Biochemist: The target is a mannose-6-phosphate isomerase type II C-terminal domain-containing protein from Cytophagales, and the binder is a nanobody, each numbered sequentially.

Target: MKSKAKTYTRNDVNVYKDSGSWGQFEQYCHKEPCTVKLINIKAGKELSLQYHENRSEFWKIISGDPILVIGDMIIEGQKDDEFFIPTLTEHQIITQGKPATILEIAYGVFEEADTERSIKESTSV

Starting nanobody: QVQLVESGGGLVQAGGSLRLSCAASGFTLSGANTYWYRQAPGKEREWVAAIIVYKGRIRYADSVKGRFTISRDNAKNTVYLQMNSLKPEDTAVYYCNVFQFLLRGGMYDYWGQGTQVTVSA

The predicted pose of the binder on its target:
């Protein structure tokens, strides 16, 4: 009701990794509102191409070899690949012969209505 | 060396106009998302206009629709923000941001240093 919600840019999300003799950690969200999902997608699925006006997202591929559409890039994803998806950027996940699991972190106040779709939806995420 | 250099800010009375420029060197703007952000004192940074690499799509925040126009001159590798019918609420530091995706999760995320726009009543 008061000011507009913050737009999270790449520098705001503080994806941070630290290591030492003990091991390492990876920090994907620190003191910011975020929504965290593990998205498990069966083989041979094509999710909708979409973008958001008021949130940005982080994706990490946990398993599988999905094809990712991000902006105008078509990317063959591999385990541990990481992508930041700024606001207004079209993105889509397509699985091939293997299922895929993707860690998705949406930064900011999450609204389901803040989703625009460019292609007839077959599966909503 | 990659640089984004903003210019065109200043002091203007309400109802006036300014044109901001963001000149890029060291890379090509046409392959990247290009944003204008602004940050007013005590407020969070917000996007106001963008040219998105996907089909060259142009978007405006609701607060500036019909008043601001983003454009790009590919020959000069420069993006512009034409700001008309300025209001005191538009007072902010305006930042040019360029974000380009690379394979294997790499990216270019470049920011200018900002240019002050002050709109007096």
């Amino acid at each position: 009701m008061k000011s507009k919600a913050k737009t999270y840019t790449r520098n705001d999300v503080n994806v941070y990794k630290d290591s030492g003799s003990w091991g390492q950690f990876e920090q994907y969200c620190h003191k910011e509102p975020c929504t965290v999902k593990l998205i498990n997608i069966k083989a041979g699925k094509e999710l909708s191409l979409q973008y958001h006006e008021n949130r940005s997202e982080f994706w990490k591929i946990i398993s599988g070899d999905p094809i990712l559409v991000i902006g105008d890039m078509i990317i063959e994803g591999q385990k541990d690949d990481e992508f930041f998806i700024p606001t207004l950027t079209e993105h889509q996940i397509i699985t091939q012969g293997k299922p895929a699991t993707i860690l998705e972190i949406a930064y900011g106040v999450f609204e389901e209505a803040d989703t625009e779709r460019s292609i007839k939806e077959s599966t909503s995420v | 060396q990659v640089q984004l250099v903003e210019s065109g800010g200043g002091l203007v009375q309400a109802g006036g106009s300014l044109r901001l420029s963001c000149a890029a060197s060291g890379f090509t703007l046409s392959g990247a998302n290009t944003y204008w952000y602004r940050q007013a004192p005590g407020k969070e940074r917000e996007w106001v206009a963008a040219i998105i690499v996907y089909k060259g799509r142009i978007r405006y925040a609701d607060s500036v629709k019909g008043r601001f126009t983003i454009s790009r001159d590919n020959a000069k590798n420069t993006v512009y923000l034409q700001m008309n019918s300025l209001k005191p609420e538009d007072t902010a530091v305006y930042y040019c941001n360029v974000f380009q995706f690379l394979l294997r999760g790499g990216m270019y995320d470049y920011w200018g240093q900002g240019t002050q726009v002050t709109v007096s009543a």

How does it sit?

Structural biologist: All structures and binding effects here are model predictions, with no assay behind them. CDR3 covers the target's Arg10, Ile70, Met73 and Phe84. CDR1 and CDR2 meet its loop from Thr87 to Glu90, and the framework touches its N-terminal stretch. Edited residues are always the nanobody's, and the partners they touch are the target's.

Biochemist: Take Tyr54 to Ile, Arg57 to Ser, Met107 to Arg and Asp109 to Asn. Tyr54 touches Leu49 and Glu90, Arg57 meets Tyr51, Leu88 and Glu90, and the other two touch Arg10. Does binding weaken or strengthen?

Structural biologist: It is predicted to weaken greatly, with no reliable pose. Placing arginine near the target's Arg10 may cause repulsion, but no edit is isolated.

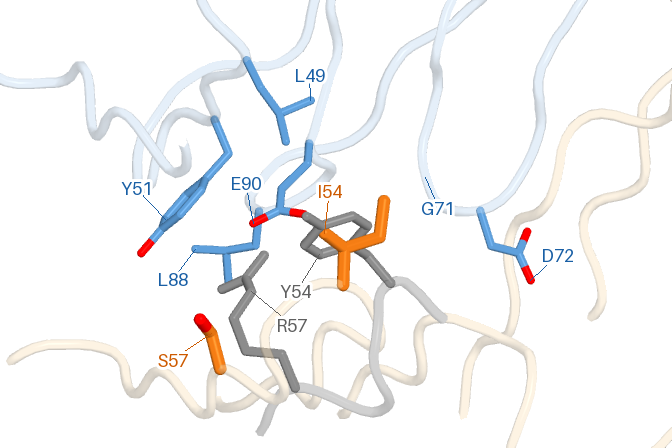
Tyr54 to Ile and Arg57 to Ser near target Leu49, Tyr51 and Glu90, with old side chains gray, new ones orange and target residues blue. Throughout, dashed lines are the polar contacts of just the one model drawn; the text follows the consensus of the predictions, so the two can differ.

Biochemist: Asn33 to Gln and Leu103 to Val alter a hydrogen-bond partner of Thr89 and a contact with Met73. How does this mutant compare?

Structural biologist: It is predicted to bind more tightly and becomes the best design so far. Gln33 keeps the bond, Val103 only grazes Met73, and the nanobody's Lys55 gains a salt bridge to Glu121, which may help.

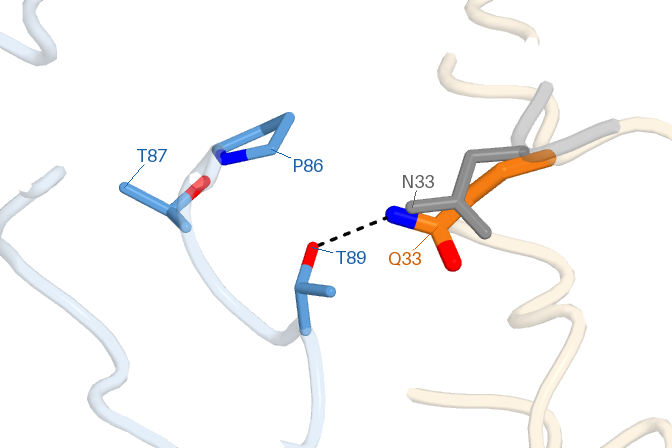
Asn33 to Gln beside target Pro86, Thr87 and Thr89.

Biochemist: Phe99 lies against Phe84 and Pro86, and Phe101 against Ile70, Met73, Pro86 and Thr89. Will Phe99 to Arg with Phe101 to Ile bind worse?

Structural biologist: Yes, far worse in the model, which finds no convincing pose. This greasy patch probably accommodates a charge poorly, though either edit could be responsible.

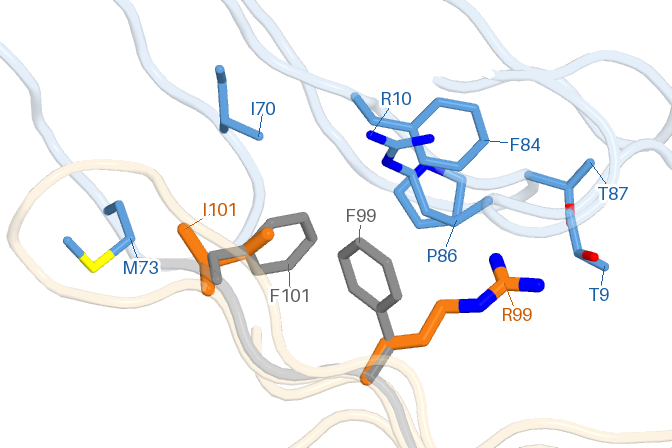
Phe99 to Arg and Phe101 to Ile, overlaid on the earlier pose near target Ile70, Phe84 and Pro86.

Biochemist: Consider Val53 to Arg, Lys55 to Leu, Phe101 to Met and Leu102 to Ile. Val53 touches Gly71 and Asp72, Lys55 pairs with Glu121, Phe101 sits on that patch, and Leu102 has no regular partner. Weaker or stronger?

Structural biologist: Stronger, by prediction, and all four carry forward. Arg53 forms a salt bridge with Asp72 and Met101 meets Ile70 and Phe83, while Leu55 and Ile102 make no lasting contact. The new charge pair and flexible methionine plausibly outweigh the lost Glu121 bridge.

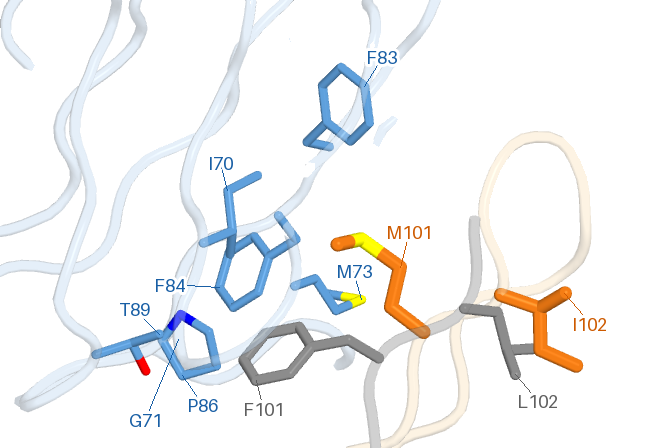
Phe101 to Met and Leu102 to Ile near target Ile70, Met73 and Phe83.

Biochemist: Asn97 grazes Thr9, and Asp109 now hydrogen-bonds to Thr9 and the backbone of Arg10 and Asn11. How does Asn97 to Ser with Asp109 to Tyr compare with the best design so far?

Structural biologist: Its predicted binding is much weaker. Ser97 loses contact, and Tyr109 reaches Val13 and Phe84 but keeps only a backbone bond to Arg10. A ring probably cannot replace a carboxylate that accepts several hydrogen bonds.

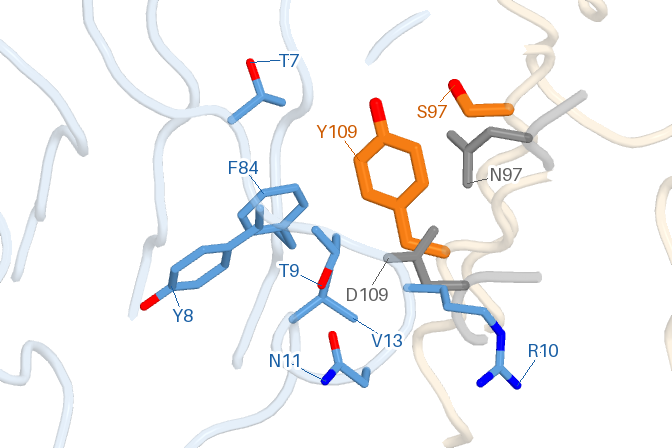
Asp109 to Tyr and Asn97 to Ser near target Thr9, Arg10 and Asn11.

Biochemist: Gln33 bonds to Thr89, and Thr34 has no steady partner. Will Gln33 to Phe with Thr34 to Ser bind worse?

Structural biologist: No, the model favors it, making it the best design so far. Phe33 rests on Pro86 and Thr89, Ser34 stays out of contact, and the nanobody's Met101 adds Met73 and Phe84. Broader nonpolar packing may repay the lost bond.

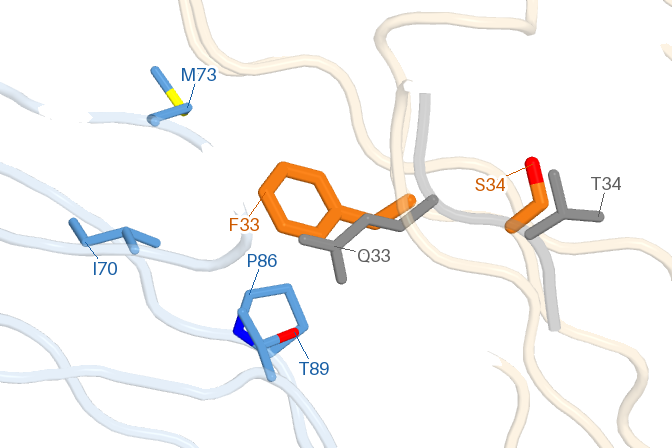
Gln33 to Phe and Thr34 to Ser near target Pro86 and Thr89.

Biochemist: Tyr35 touches Pro86 and Leu88 and bonds to Thr87's backbone. Arg104 bonds to Glu76's backbone and Gln78, and pairs with Asp81. Do Tyr35 to Leu and Arg104 to Ser weaken or strengthen binding?

Structural biologist: They are predicted to weaken it sharply, leaving the pose uncertain. Leucine lacks the hydroxyl and serine lacks the reach and charge, so two polar anchors probably go together.

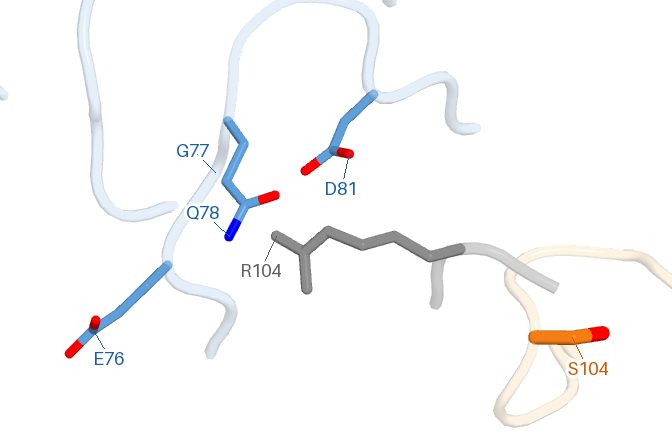
Arg104 to Ser, overlaid on the earlier pose beside target Glu76, Gln78 and Asp81.

Biochemist: Compare Ile52 to Val, Phe99 to Leu, Arg104 to Glu and Asp109 to Gln. The old residues meet Leu88, Phe84, Asp81 and Thr9 respectively, among others.

Structural biologist: Computed binding is far weaker, without a dependable pose. Glu104 would face the like-charged Asp81, one possible cause among several.

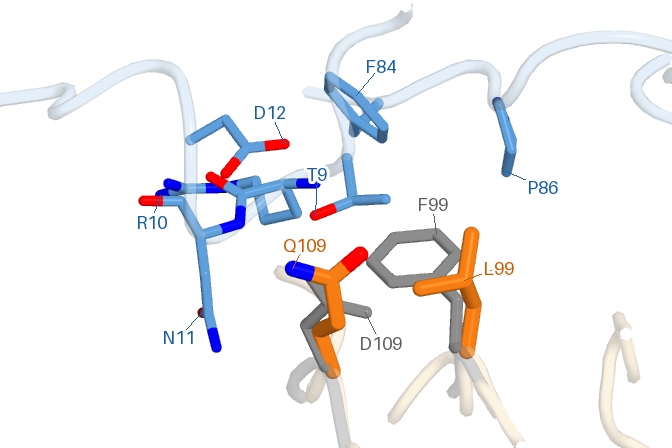
Asp109 to Gln and Phe99 to Leu, overlaid on the earlier pose near target Arg10, Asn11 and Phe84.

Biochemist: Arg59 touches Tyr51 and Leu88 and pairs with Glu90, while Met107 spans Arg10 and Glu82 through Phe84. Will Arg59 to Ile with Met107 to Ile bind worse?

Structural biologist: Yes, much worse by prediction. Ile59 keeps only Leu88, and Ile107 only Arg10. Short, branched side chains seem to lack the reach.

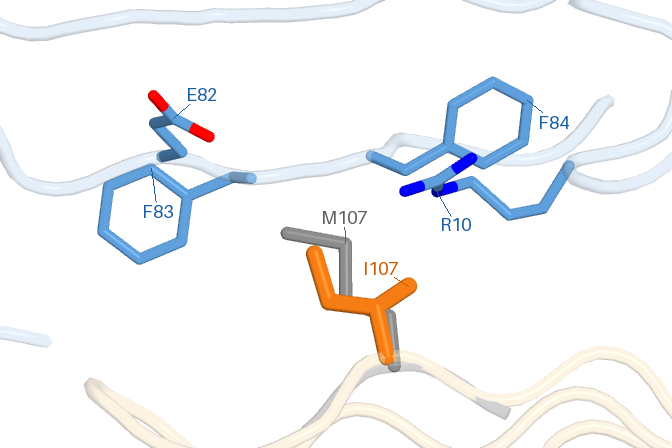
Met107 to Ile near target Arg10, Glu82, Phe83 and Phe84.

Biochemist: Try Arg53 to Tyr, Tyr54 to Ile, Leu55 to Tyr and Arg104 to His. The first three engage Asp72, and Arg104 holds Glu76, Gln78 and Asp81. Weaker or stronger?

Structural biologist: Much weaker, the model says. Tyr55 keeps its backbone bond to Asp72, but Tyr53 merely leans on it, Ile54 hardly reaches it, and His104 bonds only to Asp81. Losing two salt bridges is a likely cost.

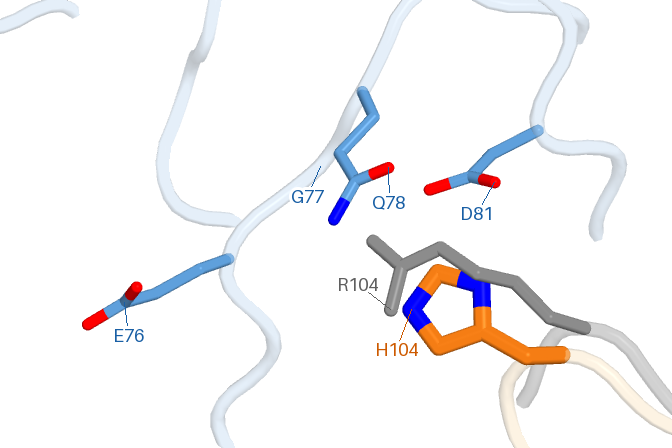
Arg104 to His beside target Glu76, Gln78 and Asp81.

Biochemist: How does Tyr54 to Asn, Leu55 to Tyr, Arg57 to Asp and Arg104 to Gly compare? The first two bond to Asp72 through their backbones, and the arginines pair with Glu90 and Asp81.

Structural biologist: Predicted binding is far weaker, and no trustworthy pose emerges. Removing two positive charges and adding a negative one probably suits this acidic surface badly.

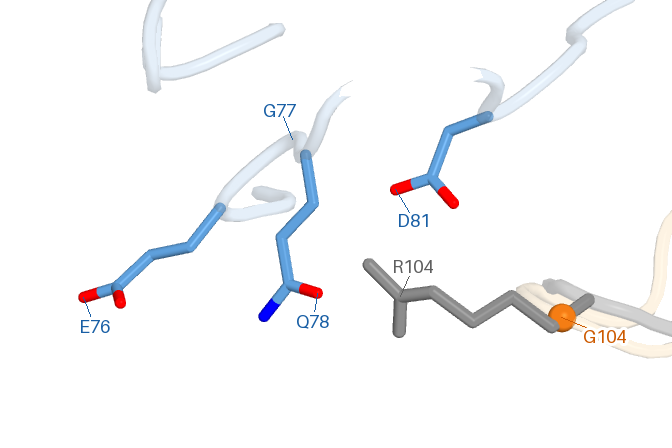
Arg104 to Gly beside target Glu76, Gln78 and Asp81.

Biochemist: Leu55 lies against Asp72, and Asn97 skims Thr9. Will Leu55 to Glu with Asn97 to Leu bind worse?

Structural biologist: Yes, it is expected to bind far worse. Leu97 rests on Thr9, but Glu55 loses its hold on Asp72, perhaps through charge repulsion.

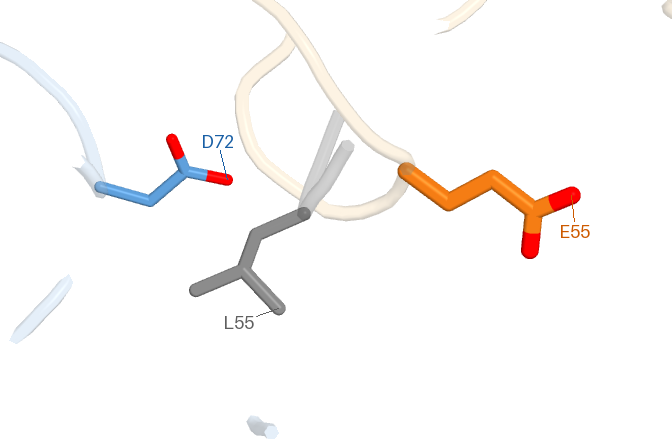
Leu55 to Glu near target Asp72.

Biochemist: Arg59 pairs with Glu90, and Met101 covers Ile70, Met73, Phe83 and Phe84. Do Arg59 to Lys and Met101 to Val weaken or strengthen binding?

Structural biologist: They weaken it greatly in the model. Lys59 bonds to Tyr51 but misses Glu90, and Val101 retains only Met73. Keeping the charge and greasiness is apparently insufficient without the shape.

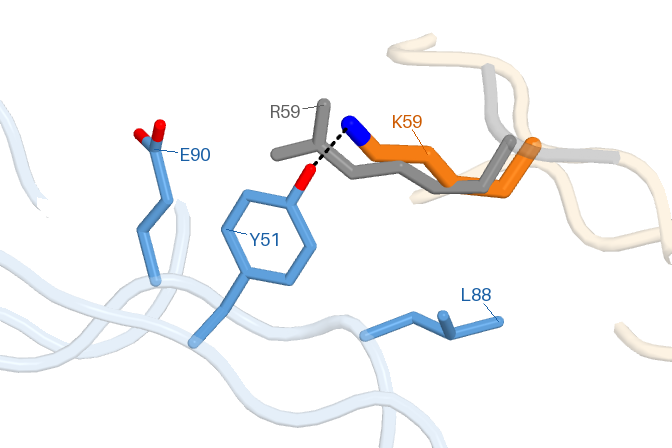
Arg59 to Lys near target Tyr51, Leu88 and Glu90.

Biochemist: Compare Phe33 to His with Met101 to Leu. Phe33 covers Pro86 and Thr89, and Met101 the neighboring nonpolar patch.

Structural biologist: Predicted binding is much weaker. His33 keeps both contacts and bonds to Thr89, but Leu101 misses Ile70 and Phe84. Branching may spoil the fit, though histidine's polarity could contribute.

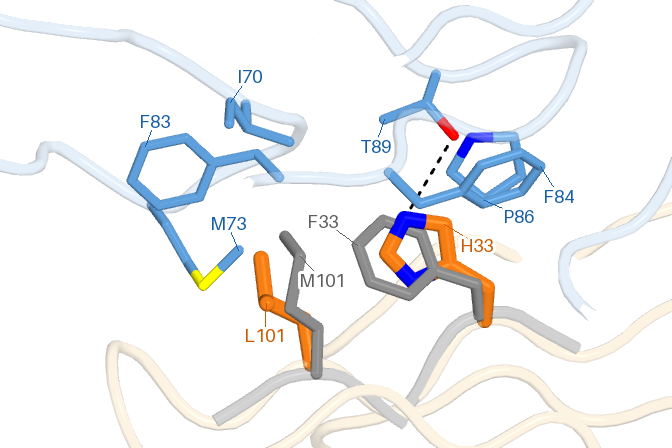
Met101 to Leu and Phe33 to His near target Ile70, Phe84 and Thr89.

Biochemist: Arg59 pairs with Glu90, and Asp109 grips Thr9 through Asn11. Will Arg59 to Ile with Asp109 to Trp bind worse?

Structural biologist: Yes, far worse by prediction. The nanobody shifts, Ile59 keeps only Leu88, and Trp109 touches Asn11, Asp12 and Phe84 without hydrogen bonds. Bulk seems a poor substitute for those polar links.

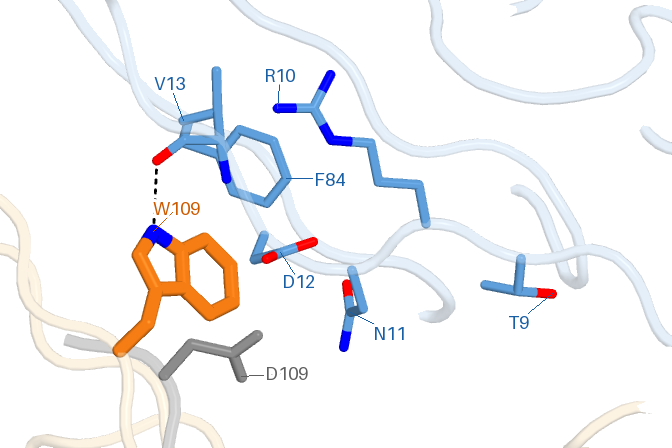
Asp109 to Trp near target Asn11, Asp12 and Phe84.

Biochemist: Leu55 touches Asp72, and Asp109 holds that same stretch from Thr9. Do Leu55 to His and Asp109 to Ser weaken or strengthen binding?

Structural biologist: Computed binding weakens greatly. His55 keeps only the backbone bond, and Ser109 bonds to Asn11 and Asp12 but releases Thr9 and Arg10. Aspartate's charge and geometry may both matter.

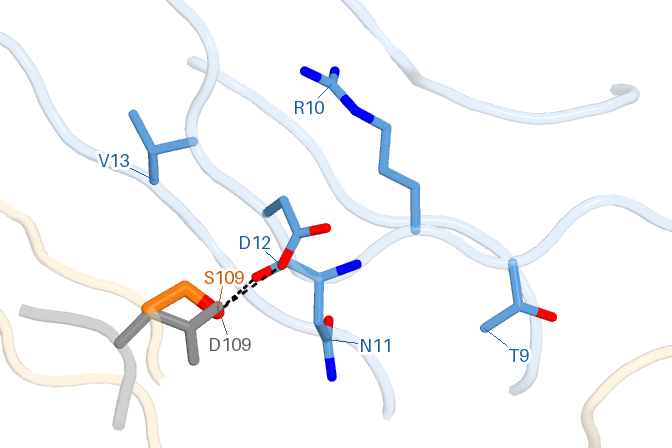
Asp109 to Ser near target Thr9, Arg10, Asn11 and Asp12.

Biochemist: Tyr54 bonds to Asp72 through its backbone, and Arg57 pairs with Glu90. How does Tyr54 to Arg with Arg57 to Phe compare?

Structural biologist: It is predicted to bind about equally, so the best design so far stays. Arg54 keeps the backbone bond, and Phe57 meets Lys120. The lost salt bridge may be dispensable or offset.

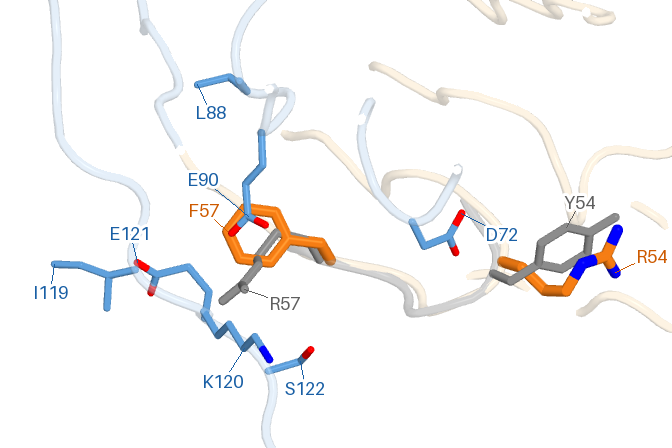
Arg57 to Phe and Tyr54 to Arg near target Asp72, Glu90 and Lys120.

Biochemist: Which design is best overall?

Structural biologist: The one carrying Phe33, Ser34, Arg53, Leu55, Met101, Ile102 and Val103, predicted to bind far better than the start, with a confidently modelled interface.

Final nanobody: QVQLVESGGGLVQAGGSLRLSCAASGFTLSGAFSYWYRQAPGKEREWVAAIIRYLGRIRYADSVKGRFTISRDNAKNTVYLQMNSLKPEDTAVYYCNVFQMIVRGGMYDYWGQGTQVTVSA

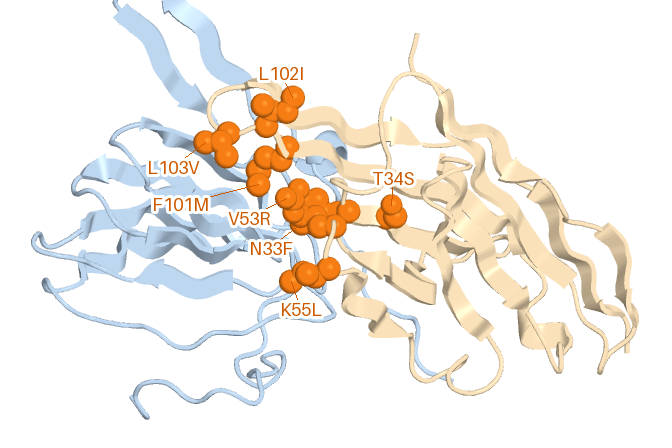
The final complex, with the target pale blue, the nanobody pale orange and changed side chains as orange spheres.

Biochemist: What does this target want?

Structural biologist: Every edit comes with others, so individual credit is inferred. The predictions favor a nonpolar core, with the nanobody's Phe33, Phe99, Met101 and Met107 covering the target's Ile70, Met73, Phe83, Phe84 and Pro86.

Around it, they favor nanobody arginines at 53, 59 and 104 facing the target's Asp72, Glu90 and Asp81. They also favor Tyr35 bonding to the target's Thr87 backbone, and Asp109 holding its Thr9 through Asn11. Nanobody positions 54 and 57 appear more forgiving.

They disfavor putting acids beside the target's acids, charging the core, replacing the methionines with branched residues, and giving up Arg104 or Asp109.